Redesigning a strand-and-helix minibinder against a CheW-like domain

The target is a CheW-like domain-containing protein from Candidatus Dojkabacteria bacterium, and the chain shown may be only one domain of it. CheW-like domains are best known from bacterial chemotaxis, where CheW links receptors to the kinase CheA. The binder is a 64-residue minibinder.

Target sequence: MEFKKISKNSIQIKPTNSLKVMLEVDSNGYYSLKVVEGDDISSLDRPGEYGIKGLHFVLLEDKSEDFQGKPNVASVSDTLYLNIVILGKNFELSKEAIDKMPDANIVVAPLVNDSKLKGILRKIGPEFIVFVEDFAGFTPDDKTKSGVQSDYPLAAEDSKINITEKDLSEDEDSSTTSYLLK

Starting binder sequence: MEIEGITLDIAEYDGDLYVEAEDDDNKVYLIVFPNGDYQAPFERAEAKNRRPFILRVKEILKRL

The predicted pose of the binder on its target:
């Protein structure tokens, strides 16, 4: 599975060479997804569960004071055990939101040095974290990266991160591996 | 109807299947499209991962 940052407000996930998931985040932290395979484009912008091209999506609106009918957290799962949770501006997830999504092996999160994000990352317990630099309105300063690295040493920094099923450990006590997506 | 412990209520409209499916632990309202894609709105505040149940319902539907 390939991860790319397209812009400050957009990431691309490629489960296969032919299939793209494009996620865009607006200034309020709401998600819009497109699932693209050749000329086939499916757009997702409402909370719900969806199956598209063999992928399972859970789109949630969590901790909204007024329900807008727009998702602010999402999960993407393939037909195997690869489960991704994508955190944006609203990363302080409720227990209900965590329970509605498949258990994540991979968390995509903004690069922010925040104890509440770290708390959620510990609660989810993924094998991999993909921190996205300058994403979802979180512009880093010169201390942001070092602050995150104090708890999550970065194994690599790249414009493109690849995580495959072969990288997943069967050992439940393996440490979390973190990446920086530039 | 009931199949494999799952209560199904199936209607077809304009080529899409509208399925209400329930067993002892799960309930889902599912729209299945001709290409096998699907969607399921959230119903009542159930705090539960429903993917395994949805996939099981889809497999049963292929046999009908």

The site on the target combined a strand, E49 to I52, with the neighboring K53 and H56, the nearby D78, and a patch around D99, K100, M101 and P102. The starting binder met it with two elements. Its fifth strand, including D37, Y38, Q39, A40 and F42, ran along the target's E49–K53 stretch, with backbone hydrogen bonds from Y38 to G51 and from A40 to E49. Its first helix placed A47, N49, R50, R51 and I54 over the rest of the site, where R50 formed a salt bridge with the target's E49.

The structures and the binding outcomes here were all computed by a prediction model; they are reasonable guesses, not measurements. Each mutant was compared with the parent, meaning the best design up to that point.

Shown here is this binder carrying Q39→M, which was predicted to roughly match the parent in binding the target. In the parent, Q39 lay against the target's Y50, and M39 did the same. Both side chains are of moderate length, which may be why the swap cost little. Elsewhere, the helix residue N49 lost its contacts with the target's D99, M101 and P102, while F42 and R50 gained backbone hydrogen bonds to P47 and E49. The parent was kept.

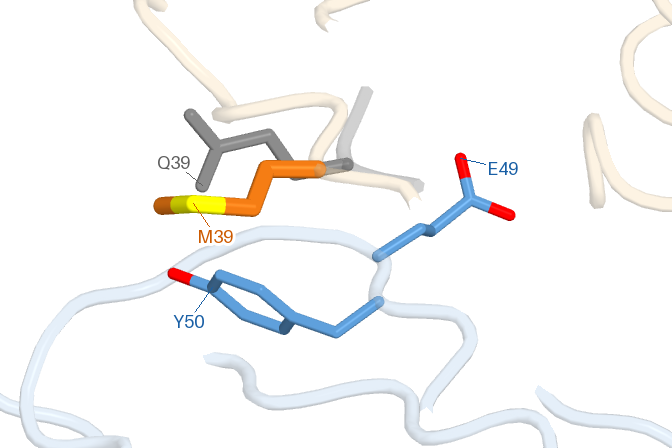
Q39→M on the binder, old side chain in gray and new one in orange, with the target's E49 and Y50 in blue. In every panel, a dashed line is a polar contact in that particular model; a bond that most other predictions lack is treated as absent in the text.

Per the model, binding after Q39→R, relative to the parent, moved noticeably neither up nor down. R39 still rested on the target's Y50, and its side chain added a hydrogen bond to the backbone of the target's S43. N49 again lost its contacts with D99, M101 and P102, so the new bond may simply have been offset. The parent stayed unchanged.

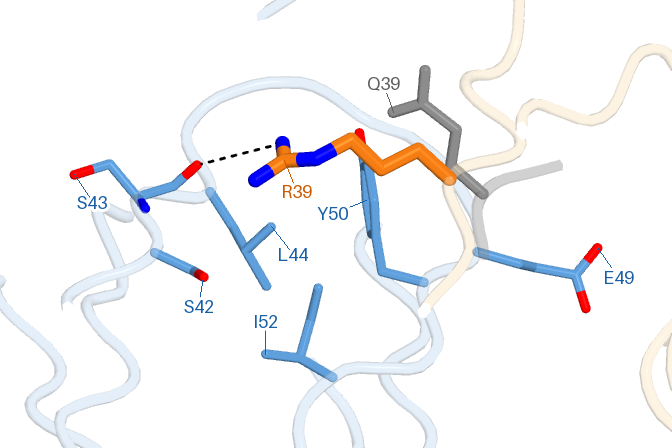
Q39→R on the binder, with the target's S42, S43, L44, E49, Y50 and I52.

Model output for F42→W: impaired binding to the target. F42 had packed against the target's P47, G48, E49, L60 and K100. W42 kept all of these except E49, but N49 lost its hydrogen bond with D99 and its contact with M101. Tryptophan is bulkier than phenylalanine, and the extra size may have fitted less well here. The mutation was not carried forward.

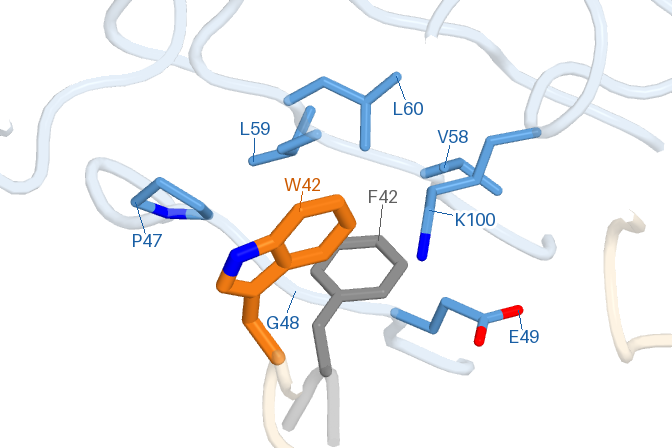
F42→W on the binder, with the target's P47, G48, E49, V58, L59, L60 and K100.

It was binding to the target that was assessed for the A40→I + F42→W + R50→P mutant; the mutant was predicted to bind far less strongly than the parent. The model could not settle on a reliable arrangement of the complex, so there were no new contacts to interpret. In the parent, A40 had paired with E49 through the backbone and R50 had bridged to E49 by charge. F42→W had already been unfavorable alone, but the fall here was larger. A proline in the helix could plausibly have added to it, though the shares of A40→I and R50→P cannot be separated. The parent was retained.

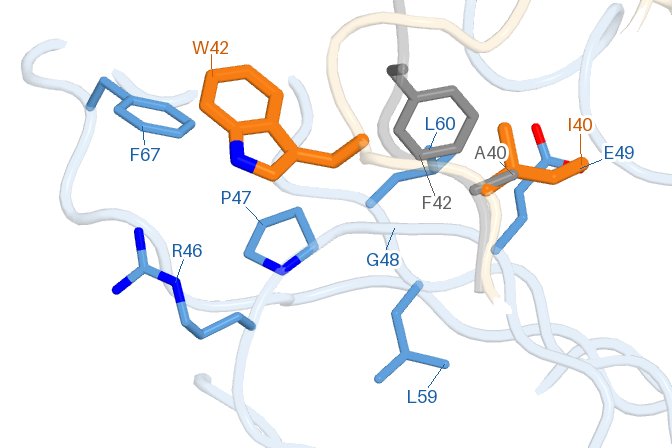
A40→I and F42→W on the binder, with the target's R46, P47, G48, E49, L59, L60 and F67.

P41→D: binding was predicted to improve over the parent. Neither P41 nor D41 held a lasting contact with the target, so any benefit had to be indirect. The modelled pose shifted: A47 came to rest on K100, and the R51 side chain gained a hydrogen bond to the backbone of G54. In exchange, F42 lost G48 and L60, and N49 lost its hydrogen bond with D99. These mixed changes do not clearly explain the gain. D41 was carried forward into the new parent.

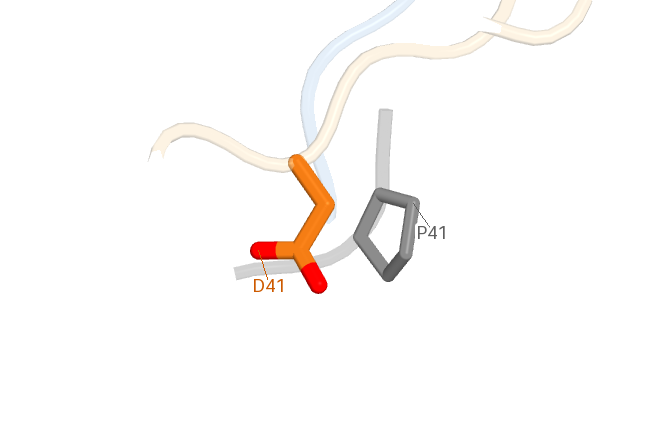
P41→D on the binder, with no target residue close enough to be drawn.

If D37→I + A47→L + R51→L had been tested, it should have come out about level with the parent. I37 kept contact with the target's I52 and reached S42, but lost G51 and the hydrogen bond that D37 had made to the backbone of K53. L47 kept K100 but not M101. L51 lay against G54, H56, D78 and T79, without the backbone hydrogen bonds that R51 had made to G54, S77 and D78. Nonpolar packing may have made up for some lost polar contacts, but the three mutations cannot be judged one by one. The parent stayed as it was.

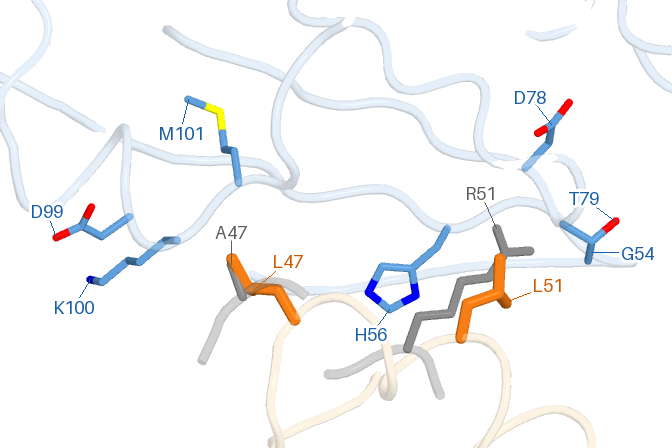
A47→L and R51→L on the binder, with the target's G54, H56, D78, T79, D99, K100 and M101.

Shown here is this binder carrying R51→H, which was predicted to bind the target about as well as the parent. H51 gave up the hydrogen bonds of R51 to the backbone of G54, S77 and D78, but still packed against H56, D78 and T79. The binder's L55 also gained contact with T79. The retained packing may have been enough to offset the lost bonds. H51 was not adopted.

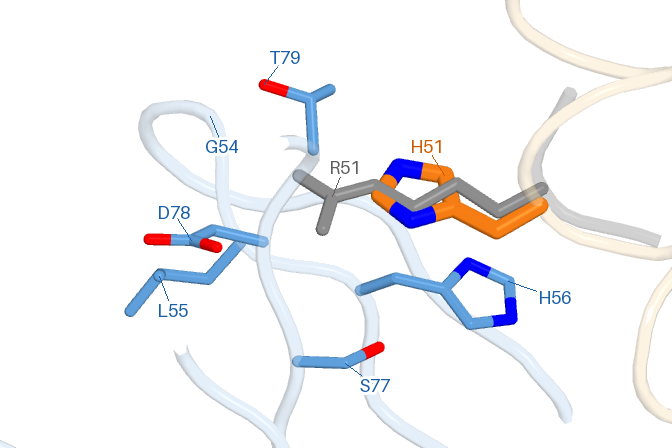
R51→H on the binder, with the target's G54, L55, H56, S77, D78 and T79.

Per the model, binding after Q39→I, relative to the parent, again showed no clear movement up or down. I39 held the same contact with the target's Y50 as Q39 had, and R51 gained packing on S77. Like the methionine and arginine before it, isoleucine kept the one contact that this position reliably made, which may explain the small effect. Q39 remained in the parent.

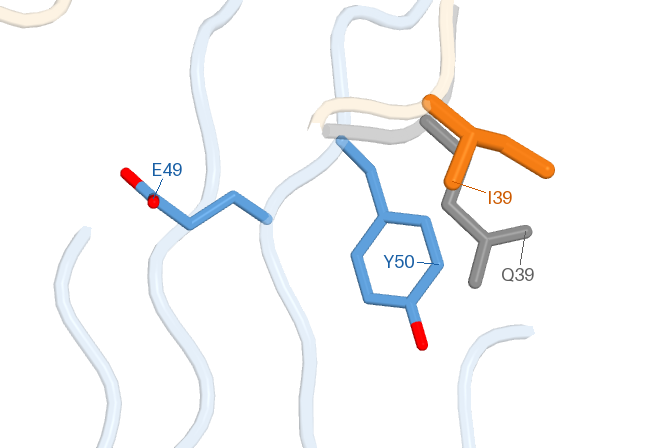
Q39→I on the binder, with the target's E49 and Y50.

Model output for A11→E + R51→F + E59→S: improved binding to the target. Positions 11 and 59 had no steady contact with the target before or after. At the interface, F51 replaced the hydrogen bonds of R51 with packing against H56, S77, D78 and T79. A large aromatic side chain may suit this surface, but the result belonged to three mutations together and did not show which of them mattered. All three became part of the new parent.

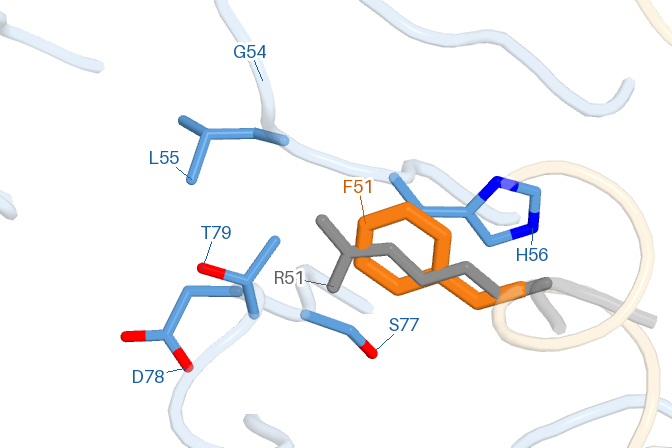
R51→F on the binder, with the target's G54, L55, H56, S77, D78 and T79.

It was binding to the target that was assessed for the A40→P mutant; the mutant was predicted to bind far less strongly than the parent. A40 had paired with the target's E49 through a backbone hydrogen bond, whereas P40 only packed against that residue. Y38 lost its contact with Y50, A47 lost M101 and F51 lost T79. Proline is poorly suited to backbone pairing in a strand, which probably weighed more than the new contacts of F42 with L60 and of L55 with T79 and Y81. A40 was kept.

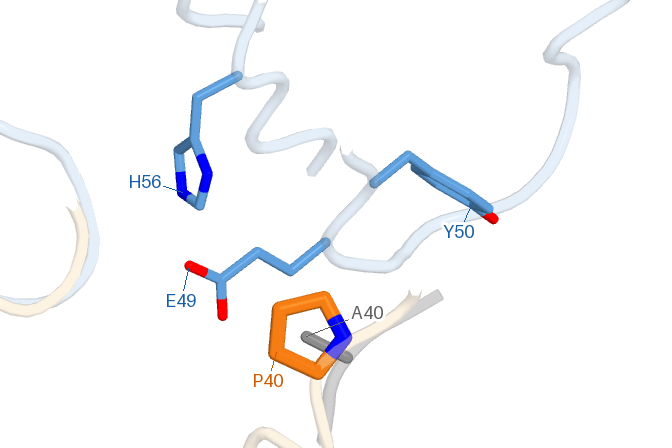
A40→P on the binder, with the target's E49, Y50 and H56.

D37→A + Y38→A + Q39→N: binding was predicted to deteriorate sharply versus the parent. No dependable pose emerged, so the new contacts could not be read. The parent's D37 had packed on G51 and I52 and bonded to the backbone of K53, while Y38 had covered Y50, G51 and H56 and hydrogen bonded to H56. Losing these two larger side chains together may have stripped away too much of the strand's grip. The mutant does not show which loss mattered most, and the parent was unchanged.

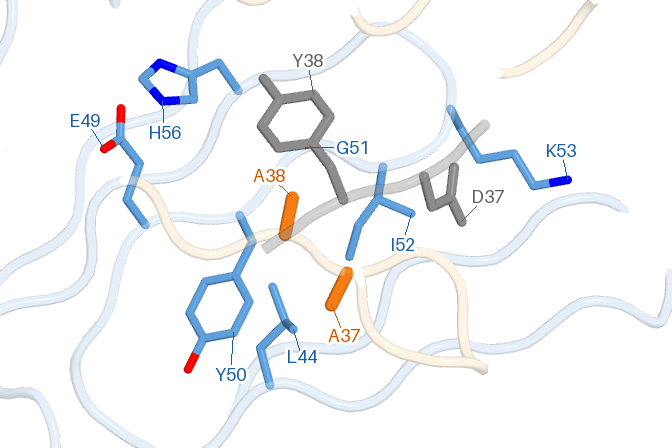
D37→A and Y38→A on the binder, with the target's L44, E49, Y50, G51, I52, K53 and H56.

If A47→E had been tested, it should have come out behind the parent. A47 had sat against the target's K100 and M101, and E47 held no lasting contact with either. Neighboring K48 gained a salt bridge with D103 and contact with D99, but this did not rescue the prediction. A charged side chain may be a poor replacement for a small nonpolar one beside M101. A47 was retained.

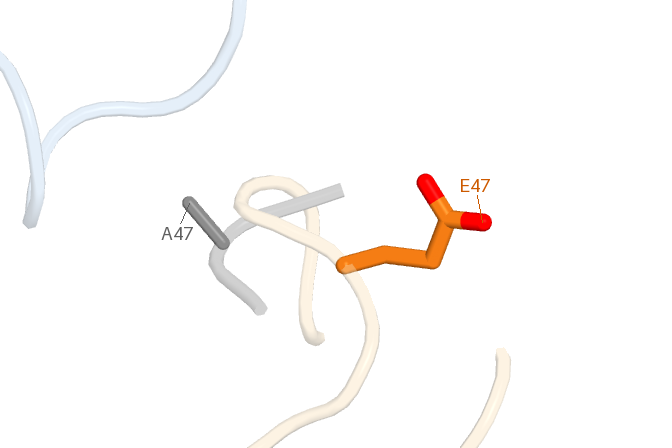
A47→E, with the old binder laid onto the new pose and no target residue close enough to be drawn.

Shown here is this binder carrying A45→G, which was predicted to outperform the parent in binding the target. This position lies in the loop just before the first helix, and neither residue touched the target steadily. Glycine is more flexible than alanine, which might have helped the loop settle, but the contacts offer no explanation. G45 was carried forward into the new parent.

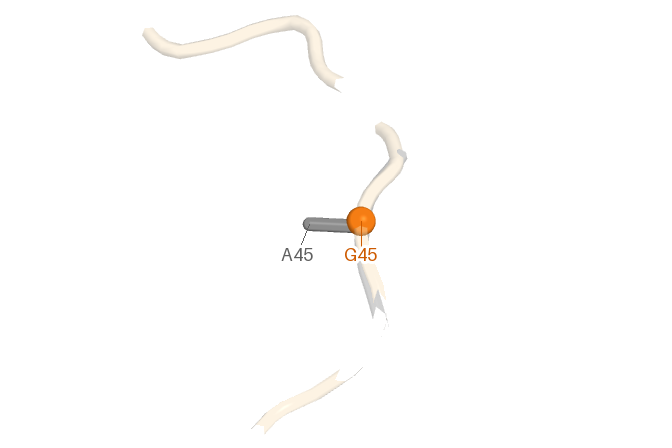
A45→G on the binder, with no target residue close enough to be drawn.

Per the model, binding after F51→N, relative to the parent, moved downward. F51 had packed on the target's H56, S77, D78 and T79. N51 kept only the packing on H56 and added a hydrogen bond to the backbone of D78, while L55 picked up T79. The smaller, polar side chain probably gave up more packing than its new bond returned. F51 stayed.

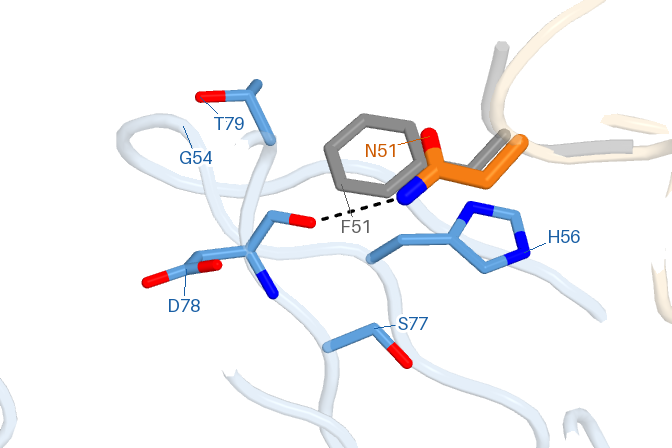
F51→N on the binder, with the target's G54, H56, S77, D78 and T79.

Model output for F51→R: impaired binding to the target. R51 regained hydrogen bonds to the backbone of G54 and D78 and still packed on H56 and S77, but lost the packing on D78 and T79. A47 also lost M101. This mutation restored the original residue while leaving the changes at 11 and 59 in place, so it supports phenylalanine itself as favorable at 51, probably through its broad nonpolar surface. The parent was kept.

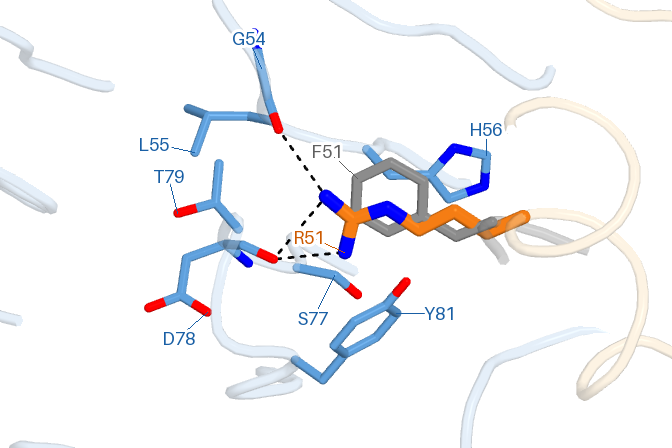
F51→R on the binder, with the target's G54, L55, H56, S77, D78, T79 and Y81.

The best design was therefore the parent carrying A11→E, P41→D, A45→G, R51→F and E59→S. It was predicted to bind far better than the starting binder.

Final binder sequence: MEIEGITLDIEEYDGDLYVEAEDDDNKVYLIVFPNGDYQADFERGEAKNRFPFILRVKSILKRL

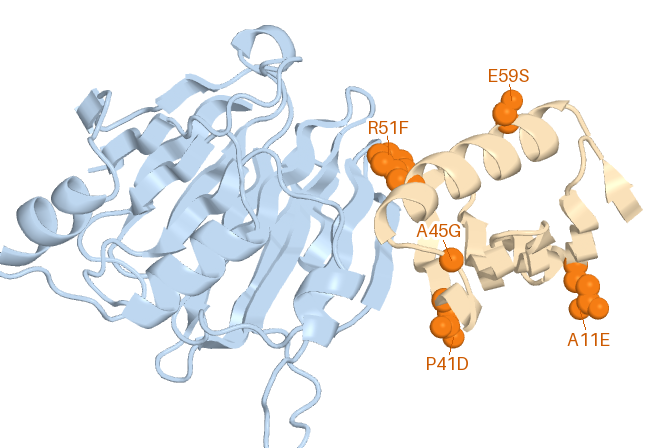
The whole final complex, with the target in pale blue, the binder in pale orange and the side chains that differ from the start as orange spheres.

Overall, the predictions favored a binder that pairs one strand with the target's E49–G51 and lays a helix over H56, S77–T79 and K100–M101. At 51, they favored a large aromatic, nonpolar side chain: phenylalanine came out ahead of both arginine and asparagine, although histidine had merely equaled arginine in an earlier parent. At 47, small and nonpolar alanine was preferred to glutamate; leucine was seen only in a combination that broke even. At 40, the strand needed a residue that keeps its backbone pairing with E49, and proline is best avoided.

At 42, phenylalanine was favored over tryptophan in the starting binder, though its contacts changed as the pose moved. D37 and Y38 appear worth keeping as a pair, since replacing both, along with Q39, was predicted to be very costly; their separate contributions are unknown. Position 39 was forgiving, with methionine, arginine and isoleucine all close to glutamine while touching Y50. R50 offers a charge match for E49, but its only replacement, proline, came with other mutations.

Finally, residues away from the interface also mattered in the model. D41 and G45 were each favored without touching the target, for reasons the contacts leave open, while the separate effects of E11 and S59 remain unresolved.